# Nanobody mutations against ThiS

The target was the sulfur carrier protein ThiS from uncultured Shewanella sp.

Target sequence: MMNENNILEKMIYFNDKAVNIQAQFTLMQLLKQQSIDPLSVALVVNQGVVPRSLWQTQVCQNEDRIDVFTVVAGG

Starting nanobody, numbered sequentially along the chain: QVQLQESGGGLVQAGGSLRLSCKASGITFSPDIMTWYRQAPGKERELVALIASGDRTRTVDSVKGRFTISRDNVQNTVYLEMNNLKPEDTAVYYCNAVEDSSGGQYWGQGTQVTVSS

In silico complex, binder last:
Amino acid sequence: MMNENNILEKMIYFNDKAVNIQAQFTLMQLLKQQSIDPLSVALVVNQGVVPRSLWQTQVCQNEDRIDVFTVVAGG
Amino acid sequence: QVQLQESGGGLVQAGGSLRLSCKASGITFSPDIMTWYRQAPGKERELVALIASGDRTRTVDSVKGRFTISRDNVQNTVYLEMNNLKPEDTAVYYCNAVEDSSGGQYWGQGTQVTVSS
């Protein structure tokens, strides 16, 4: 029998909490899953800030540590 | 040109305190997020603390309760107040600014912090 856990999920840490995600989730898809407005946040992955231009193409890796911070536009 | 200049590093005995400053110059915008990183000899650079709009902050567990990040948005300056310093805090501390609208990042040259036992 196939080991479905290896095919279906990765585990990442989102704001220090474990979250299961599909194997090919991008950072943008993760934000959607978490109901986070991508225009309102910045992302830090594994101690590096990830520019917004990469969010739709960068795939989450198993055990990635992803922190999200709210950013309010000036005004 | 955007430039970041760290200051406030130095030699301090364990248990002591230092306050680092990161002054941004050449900026015509307010940076959306500013971050302190550190790099100890022979180790990879690591995030220490960050601050975003609305004074939202994050510090790593190893410095939680000892380090406080803050921002003066009039002077475009970010501070890292470091208390109860330990020898393992010895590193070069770097300031980073992120412009989320363009994806641009800016780095300072670093300031040395040395904590003696």
């Amino acid at each position: 029998m196939m080991n479905e856990n290896n095919i279906l999920e990765k585990m990442i840490y989102f704001n220090d909490k474990a979250v299961n995600i599909q194997a090919q989730f991008t950072l943008m898809q993760l934000l959607k899953q978490q109901s986070i407005d991508p225009l309102s946040v910045a992302l830090v992955v594994n101690q590096g800030v990830v520019p917004r231009s990469l969010w739709q193409t960068q795939v989450c890796q198993n055990e990635d540590r992803i922190d999200v911070f709210t950013v309010v536009a000036g005004g | 040109q955007v430039q970041l200049q760290e200051s406030g590093g130095g030699l301090v005995q364990a248990g002591g305190s230092l306050r680092l400053s990161c002054k941004a110059s050449g900026i015509t915008f307010s940076p959306d997020i500013m971050t302190w990183y550190r790099q100890a000899p022979g180790k990879e650079r690591e995030l220490v603390a960050l601050i975003a709009s609305g004074d939202r902050t994050r510090t790593v567990d190893s410095v939680k309760g000892r380090f406080t990040i803050s921002r003066d948005n009039v002077q475009n300056t970010v501070y890292l107040e470091m208390n109860n310093l330990k020898p393992e805090d010895t590193a070069v501390y770097y300031c980073n600014a992120v412009e989320d609208s363009s994806g641009g990042q800016y780095w300072g040259q670093g300031t040395q912090v040395t904590v003696s036992s």

Nothing was measured in a lab: every structure, and the effect of every mutant, was computed.

## CDR2

Making p.Ala52Ser, p.Arg56Val and p.Arg58His in the starting binder raised predicted binding sharply. Binder positions 52 and 56 had lacked steady contacts; now Ser52 hydrogen-bonded to the backbone of target Val71, and Val56 lay against target Val71 and Val72. His58 kept the contact with target Phe69. The pose shifted, with binder Tyr37 leaving target Gln47 and binder Asp100 engaging target Arg52 and Ser53. Compact side chains probably suited the valine-rich stretch, though no single mutation could be credited. This mutant became the template, the best design so far and the basis for further mutations.

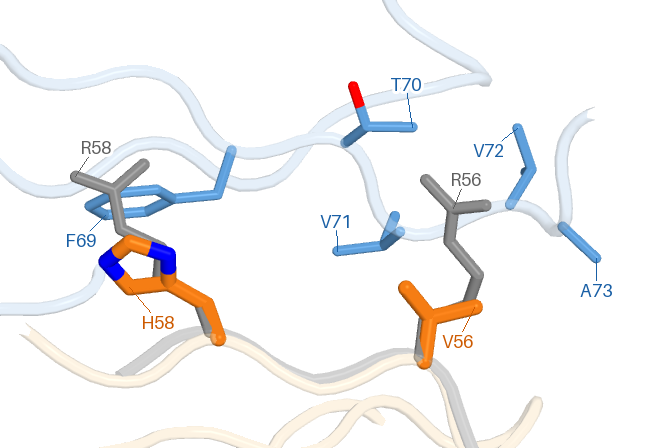
p.Arg56Val and p.Arg58His by target Phe69 to Ala73, with the old binder laid onto the new pose (old side chains gray, new orange, target blue). The close-ups each come from a single predicted structure, whose polar contacts are dashed; only those that persist from model to model count as bonds in the text.

## CDR3 and the target's Arg52–Ser53 helix

The pair p.Asp100Ser and p.Gln105Phe seemed to hurt predicted binding badly. In the template, binder Asp100 formed a salt bridge with target Arg52 and hydrogen bonds with Arg52 and Ser53, while binder Gln105 bonded to the backbone of target Val49. The mutant could not be placed reliably, plausibly because serine lacks the charge and phenylalanine the polar group. Like every mutant that failed to improve on the template, it was dropped.

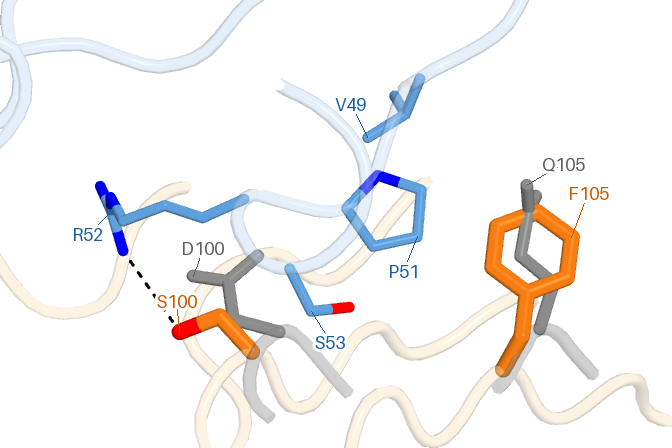
p.Asp100Ser and p.Gln105Phe with target Val49, Pro51, Arg52 and Ser53.

The mutant with p.Leu50Ala, p.Asp100Tyr and p.Ser101Asn was a far weaker predicted binder than the template. Its position on the target was uncertain. Alanine probably fell short of target Phe69, which binder Leu50 had touched, and tyrosine offered no charge for target Arg52. Binder Ser101 had only grazed target Ser53.

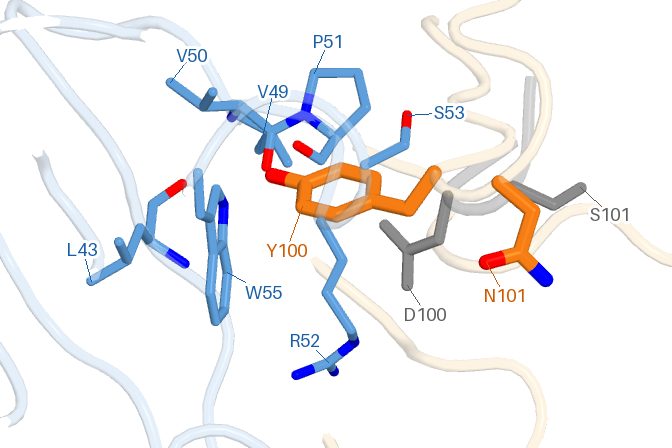
p.Asp100Tyr and p.Ser101Asn laid onto the template's pose, by target Val49 to Ser53.

## Around target Val49 and Phe69

Carrying p.Thr35Tyr and p.Glu99Trp, the modelled complex appeared far less stable. Binder Thr35 and Glu99 had only brushed target Val49 and Pro51, respectively. No dependable pose emerged, suggesting that light contact did not mean room for large aromatic rings.

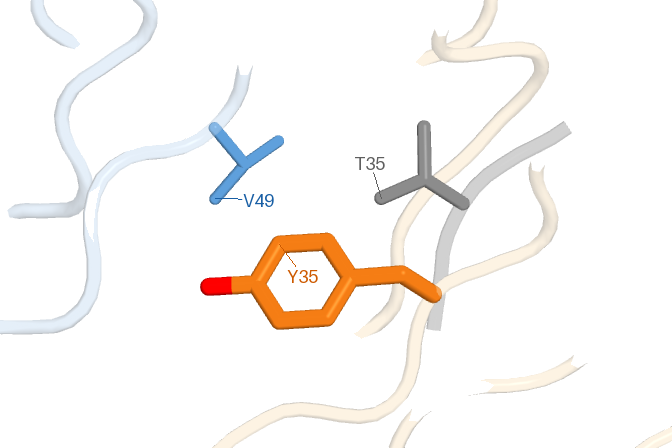
p.Thr35Tyr beside target Val49.

For predicted binding, p.Leu50Phe with p.Ser101Pro and p.Ser102Val was detrimental. Binder Phe50 reached target Ala42 and Val49 as well as Phe69, and binder Asp32 gained a salt bridge to target Arg52. However, binder Val98 left target Val49, and binder Asp100 lost its hydrogen bonds to target Ser53. The larger ring or the stiffening proline may have displaced CDR3, outweighing the gains.

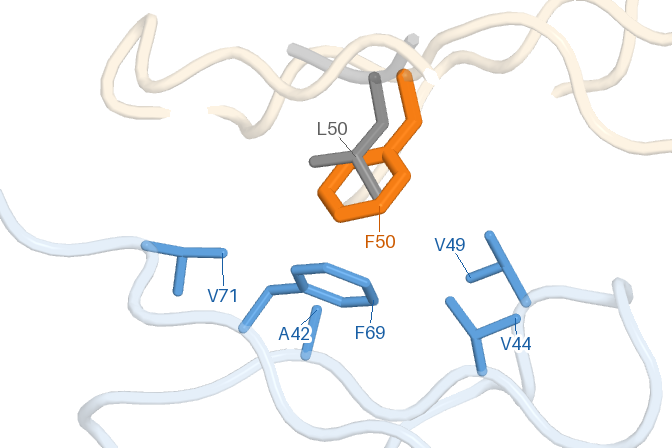
p.Leu50Phe among target Ala42, Val44, Val49, Phe69 and Val71.

With p.Leu50Tyr, p.Glu99Pro and p.Ser101Arg, predicted binding fell steeply. No trustworthy arrangement was found. Tyrosine would bring bulk and a hydroxyl to the greasy spot by target Phe69. Binder positions 99 and 101 had little contact to lose, but proline could have bent CDR3, and arginine added positive charge near target Arg52.

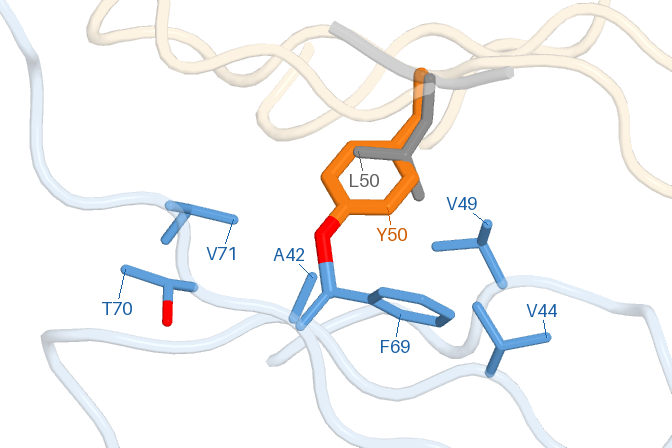
p.Leu50Tyr by target Ala42, Val44, Val49 and Phe69 to Val71.

Together, p.Leu50Val, p.Ser52His and p.Glu99Asp seemed very harmful to predicted binding. The binder's placement was unresolved. Histidine was perhaps too large to copy binder Ser52's hydrogen bond to target Val71, and valine too short to replace leucine against target Phe69. The change at binder position 99 preserved the charge.

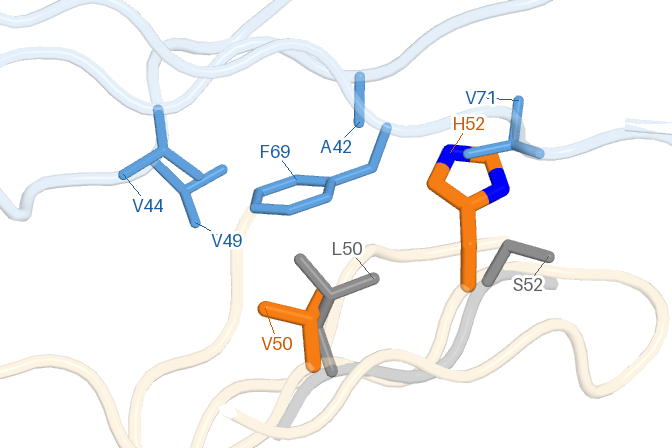
p.Ser52His and p.Leu50Val near target Val49, Phe69 and Val71.

Set against the template, the p.Ile33Gly, p.Leu50Arg and p.Gln105Gly mutant was expected to bind much more weakly. It had no convincing pose. The glycines removed binder side chains that had met target Val49 and Pro51, and arginine brought a charge to the site facing target Phe69. Any of these could have undermined this nonpolar patch.

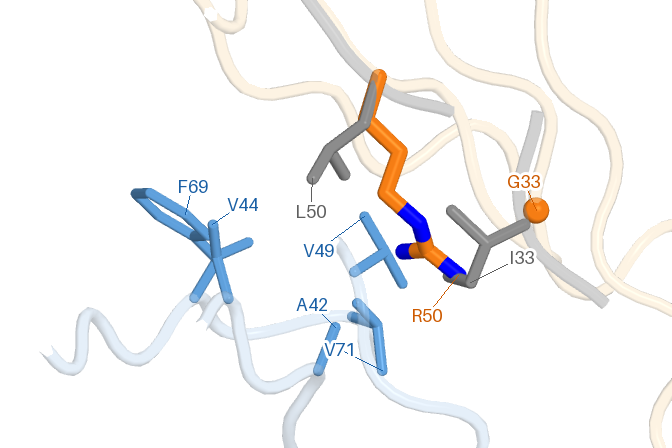
p.Leu50Arg and p.Ile33Gly laid onto the template's pose, near target Ala42, Val49 and Phe69.

With p.Leu50Met, p.Glu99Met and p.Ser101His, the modelled complex appeared about as stable as the template. Binder Met50 still rested on target Phe69, presumably because methionine is flexible, nonpolar and close to leucine in size. Binder positions 99 and 101 stayed peripheral, and binder Tyr37 gained a hydrogen bond to target Gln47. The template was kept.

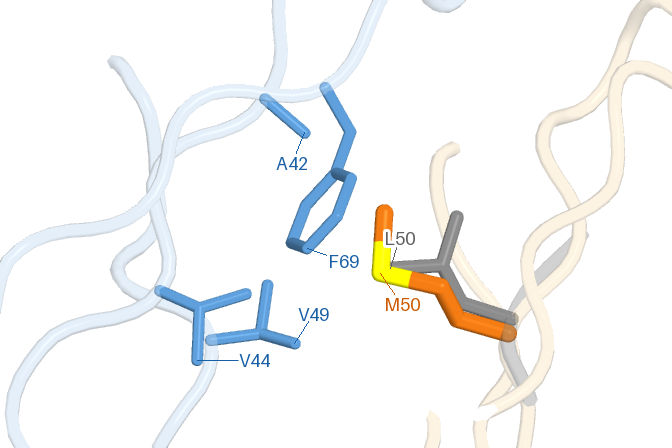
p.Leu50Met with target Ala42, Val44, Val49 and Phe69.

## The flanks of CDR2 and CDR3

For predicted binding, p.Thr57Ala with p.Gly104Ala was beneficial. Binder position 57 had no steady target contact before or after, and position 104 lost a faint one with target Pro51. The contacts did not explain the gain, though the alanines may have steadied the loops. This mutant became the new template.

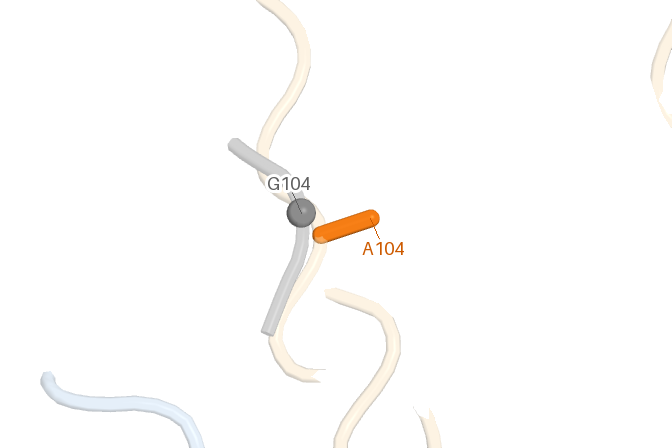
p.Gly104Ala, with no target residue close enough to draw.

Introducing p.Val56Leu and p.Gly103Ile lowered predicted binding greatly. Binder Leu56 kept target Val71 and Val72 but traded Ala73 for Thr70. Binder Ile103 touched target Leu54 instead of making glycine's hydrogen bond to target Ser53. Although binder Ser102 picked up a bond to that serine, binder Tyr37 and Gln105 lost target Gly48 and Pro51, respectively. The added bulk may have unseated the binder.

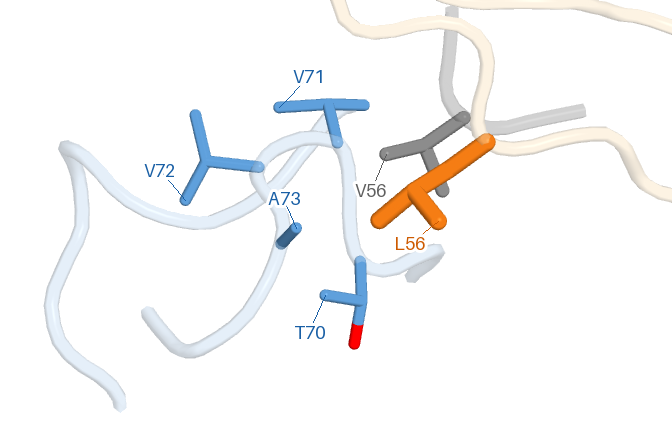
p.Val56Leu against target Thr70 to Ala73.

The combination of p.Leu50Asn, p.Asp100Arg and p.Ser102Asp seemed to damage predicted binding severely. No reliable complex was obtained. Binder Arg100 would be expected to repel its former partner, target Arg52, and polar Asn50 was a poor match for target Phe69. An aspartate at peripheral binder position 102 evidently did not compensate.

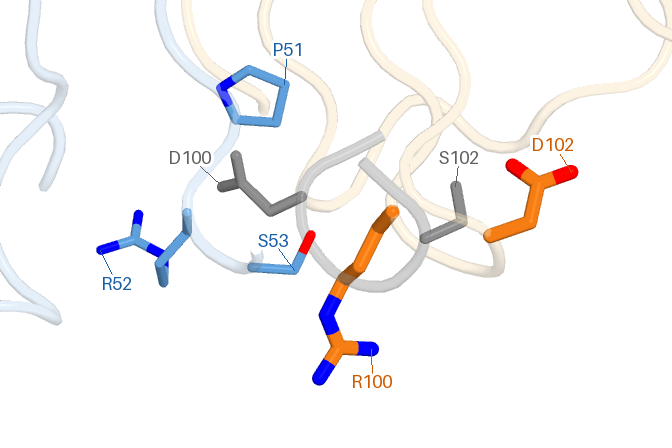
p.Asp100Arg and p.Ser102Asp laid onto the template's pose, by target Pro51, Arg52 and Ser53.

The p.Val98Phe and p.Glu99Ala mutant was a much weaker predicted binder than the template. Binder Phe98 touched target Val49 and Pro51 as valine had, and Ala99 lost a marginal contact with that proline. Binder Asp100, though unchanged, lost its salt bridge and other contacts with target Arg52. The ring may have pushed the loop out of position.

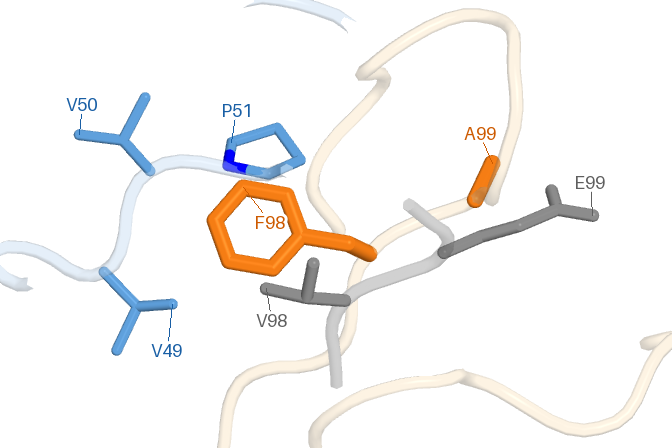
p.Val98Phe and p.Glu99Ala beside target Val49, Val50 and Pro51.

Bearing p.Val56Met and p.Asp100Thr, the computed complex appeared much less stable. Binder Met56 retained target Val71 to Ala73, but Thr100 kept only a backbone hydrogen bond to target Ser53. The pose shifted: binder Ala57 bonded to target Val72, while binder Leu47 left target Val44. Losing the grip on target Arg52 was the likelier cause.

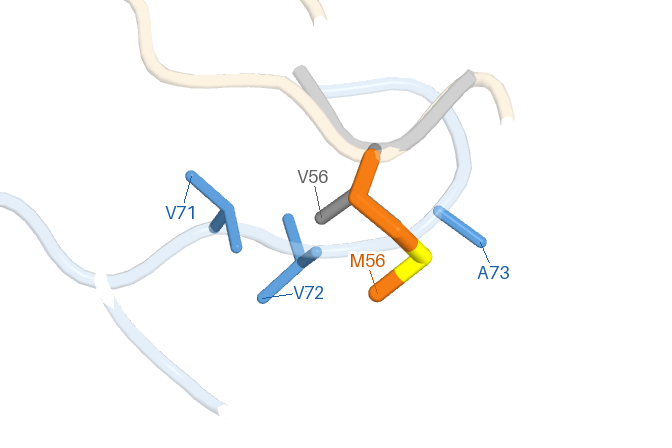
p.Val56Met by target Val71 to Ala73, with the old binder laid onto the new pose.

## Binder residues facing target Val71 and Pro51

For predicted binding, p.Ser52Thr with p.Asp100Leu was strongly detrimental. The binder found no settled position. Threonine kept the hydroxyl that could bond to target Val71, although its methyl might have crowded the site. Leucine resembles aspartate in shape but could not form the salt bridge with target Arg52.

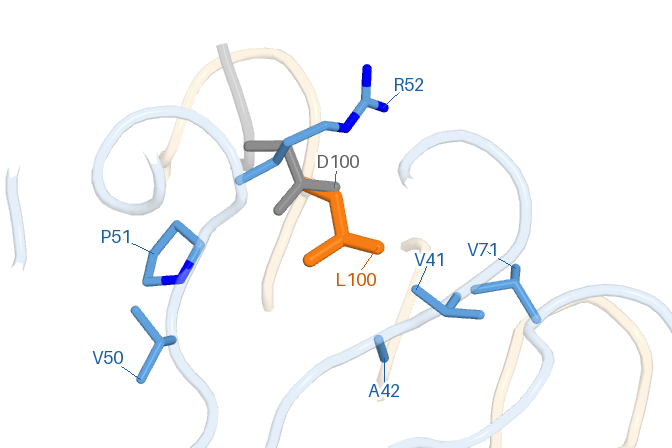
p.Asp100Leu near target Val50, Pro51 and Arg52.

Making p.Ser52Gly and p.Gly103Leu sent predicted binding far down. Binder Gly52 lost the hydrogen bond to target Val71 and scarcely reached it. Binder Leu103 lay against target Pro51, Ser53 and Leu54, but glycine's hydrogen bond to that serine disappeared, as did the backbone-to-backbone bond from binder Asp100. New nonpolar contacts apparently did not repay the lost hydrogen bonds.

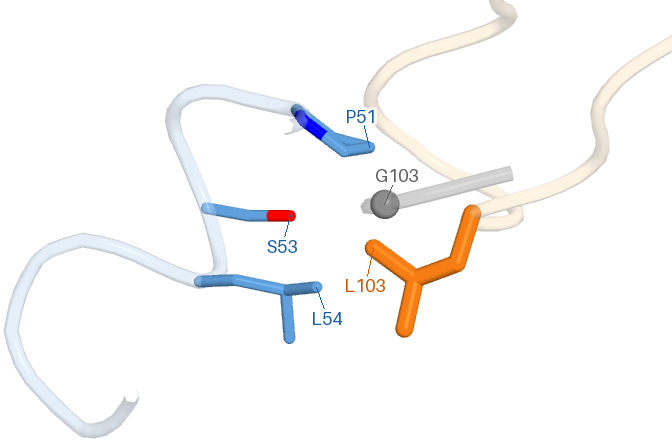
p.Gly103Leu against target Pro51, Ser53 and Leu54.

The pair p.Asp55Gly and p.Val56Arg seemed to hurt predicted binding heavily. Binder Gly55 skimmed the target's tail, where aspartate had made no steady contact. The restored binder Arg56 bonded to the backbone of target Val71 but lost target Ala73. The pose shifted, and binder Tyr37 moved from target Gly48 and Val49 back to Gln47, as in the starting design. This hinted that Val56 had helped the first mutant, though Gly55 confounded the comparison.

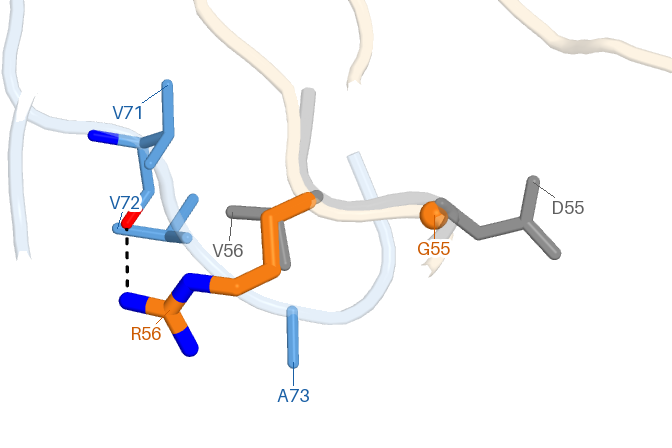
p.Val56Arg and p.Asp55Gly by target Val71 to Ala73, with the old binder laid onto the new pose.

Compared with the template, the p.Leu50Ile, p.Ser52Leu and p.Val98Tyr mutant was predicted to bind far more weakly. Its pose could not be established. Binder Leu52 lacked a hydroxyl for target Val71, Tyr98 may have crowded target Val49 and Pro51, and Ile50 changed the shape facing target Phe69.

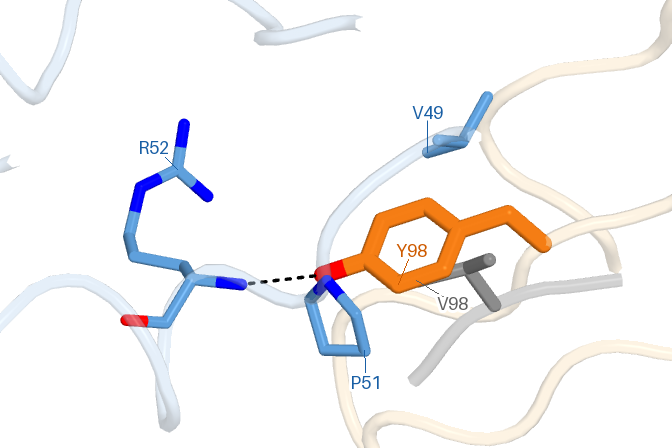
p.Val98Tyr with target Val49, Pro51 and Arg52.

## The whole interface

The best design carried p.Ala52Ser, p.Arg56Val, p.Thr57Ala, p.Arg58His and p.Gly104Ala. Its predicted binding was far better than the start's, with moderate confidence in the interface.

Final sequence: QVQLQESGGGLVQAGGSLRLSCKASGITFSPDIMTWYRQAPGKERELVALISSGDVAHTVDSVKGRFTISRDNVQNTVYLEMNNLKPEDTAVYYCNAVEDSSGAQYWGQGTQVTVSS

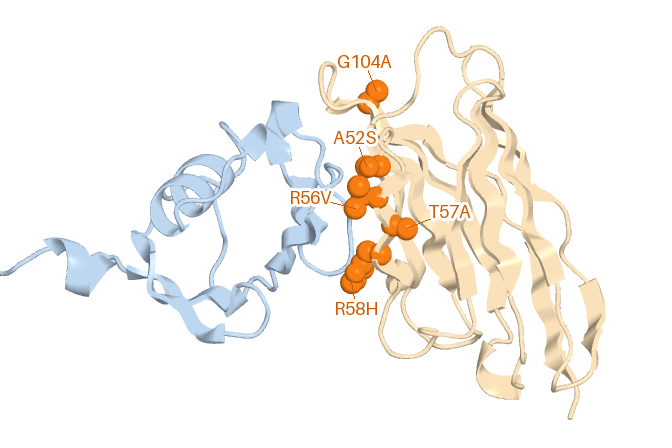
The final complex, with the target pale blue, the binder pale orange and side chains differing from the start as orange spheres.

The predictions favored a binder that covered the target's nonpolar face with modest side chains and held its edges with polar contacts. Binder Ile33 and Val98 covered target Val49, while His58 and leucine, or possibly methionine, at position 50 met target Phe69. Target Val71 to Ala73 suited a small hydrogen-bonding serine at binder position 52 and a compact valine at 56. The target's Arg52–Ser53 helix favored negatively charged Asp100 and flexible Gly103 in the binder. Binder Tyr37 and Gln105 bonded to the backbone of target Val49, and binder Leu47 rested on target Val44.

Mutations always came in groups, so these preferences are inferences. The predictions argued against replacing binder Asp100 or Ser52, placing aromatic rings at 50 or 98, making 50 small, polar or branched near the backbone, and enlarging 56 or 103. Extra contacts were no advantage in mutants that loosened the hold on target Arg52 and Ser53.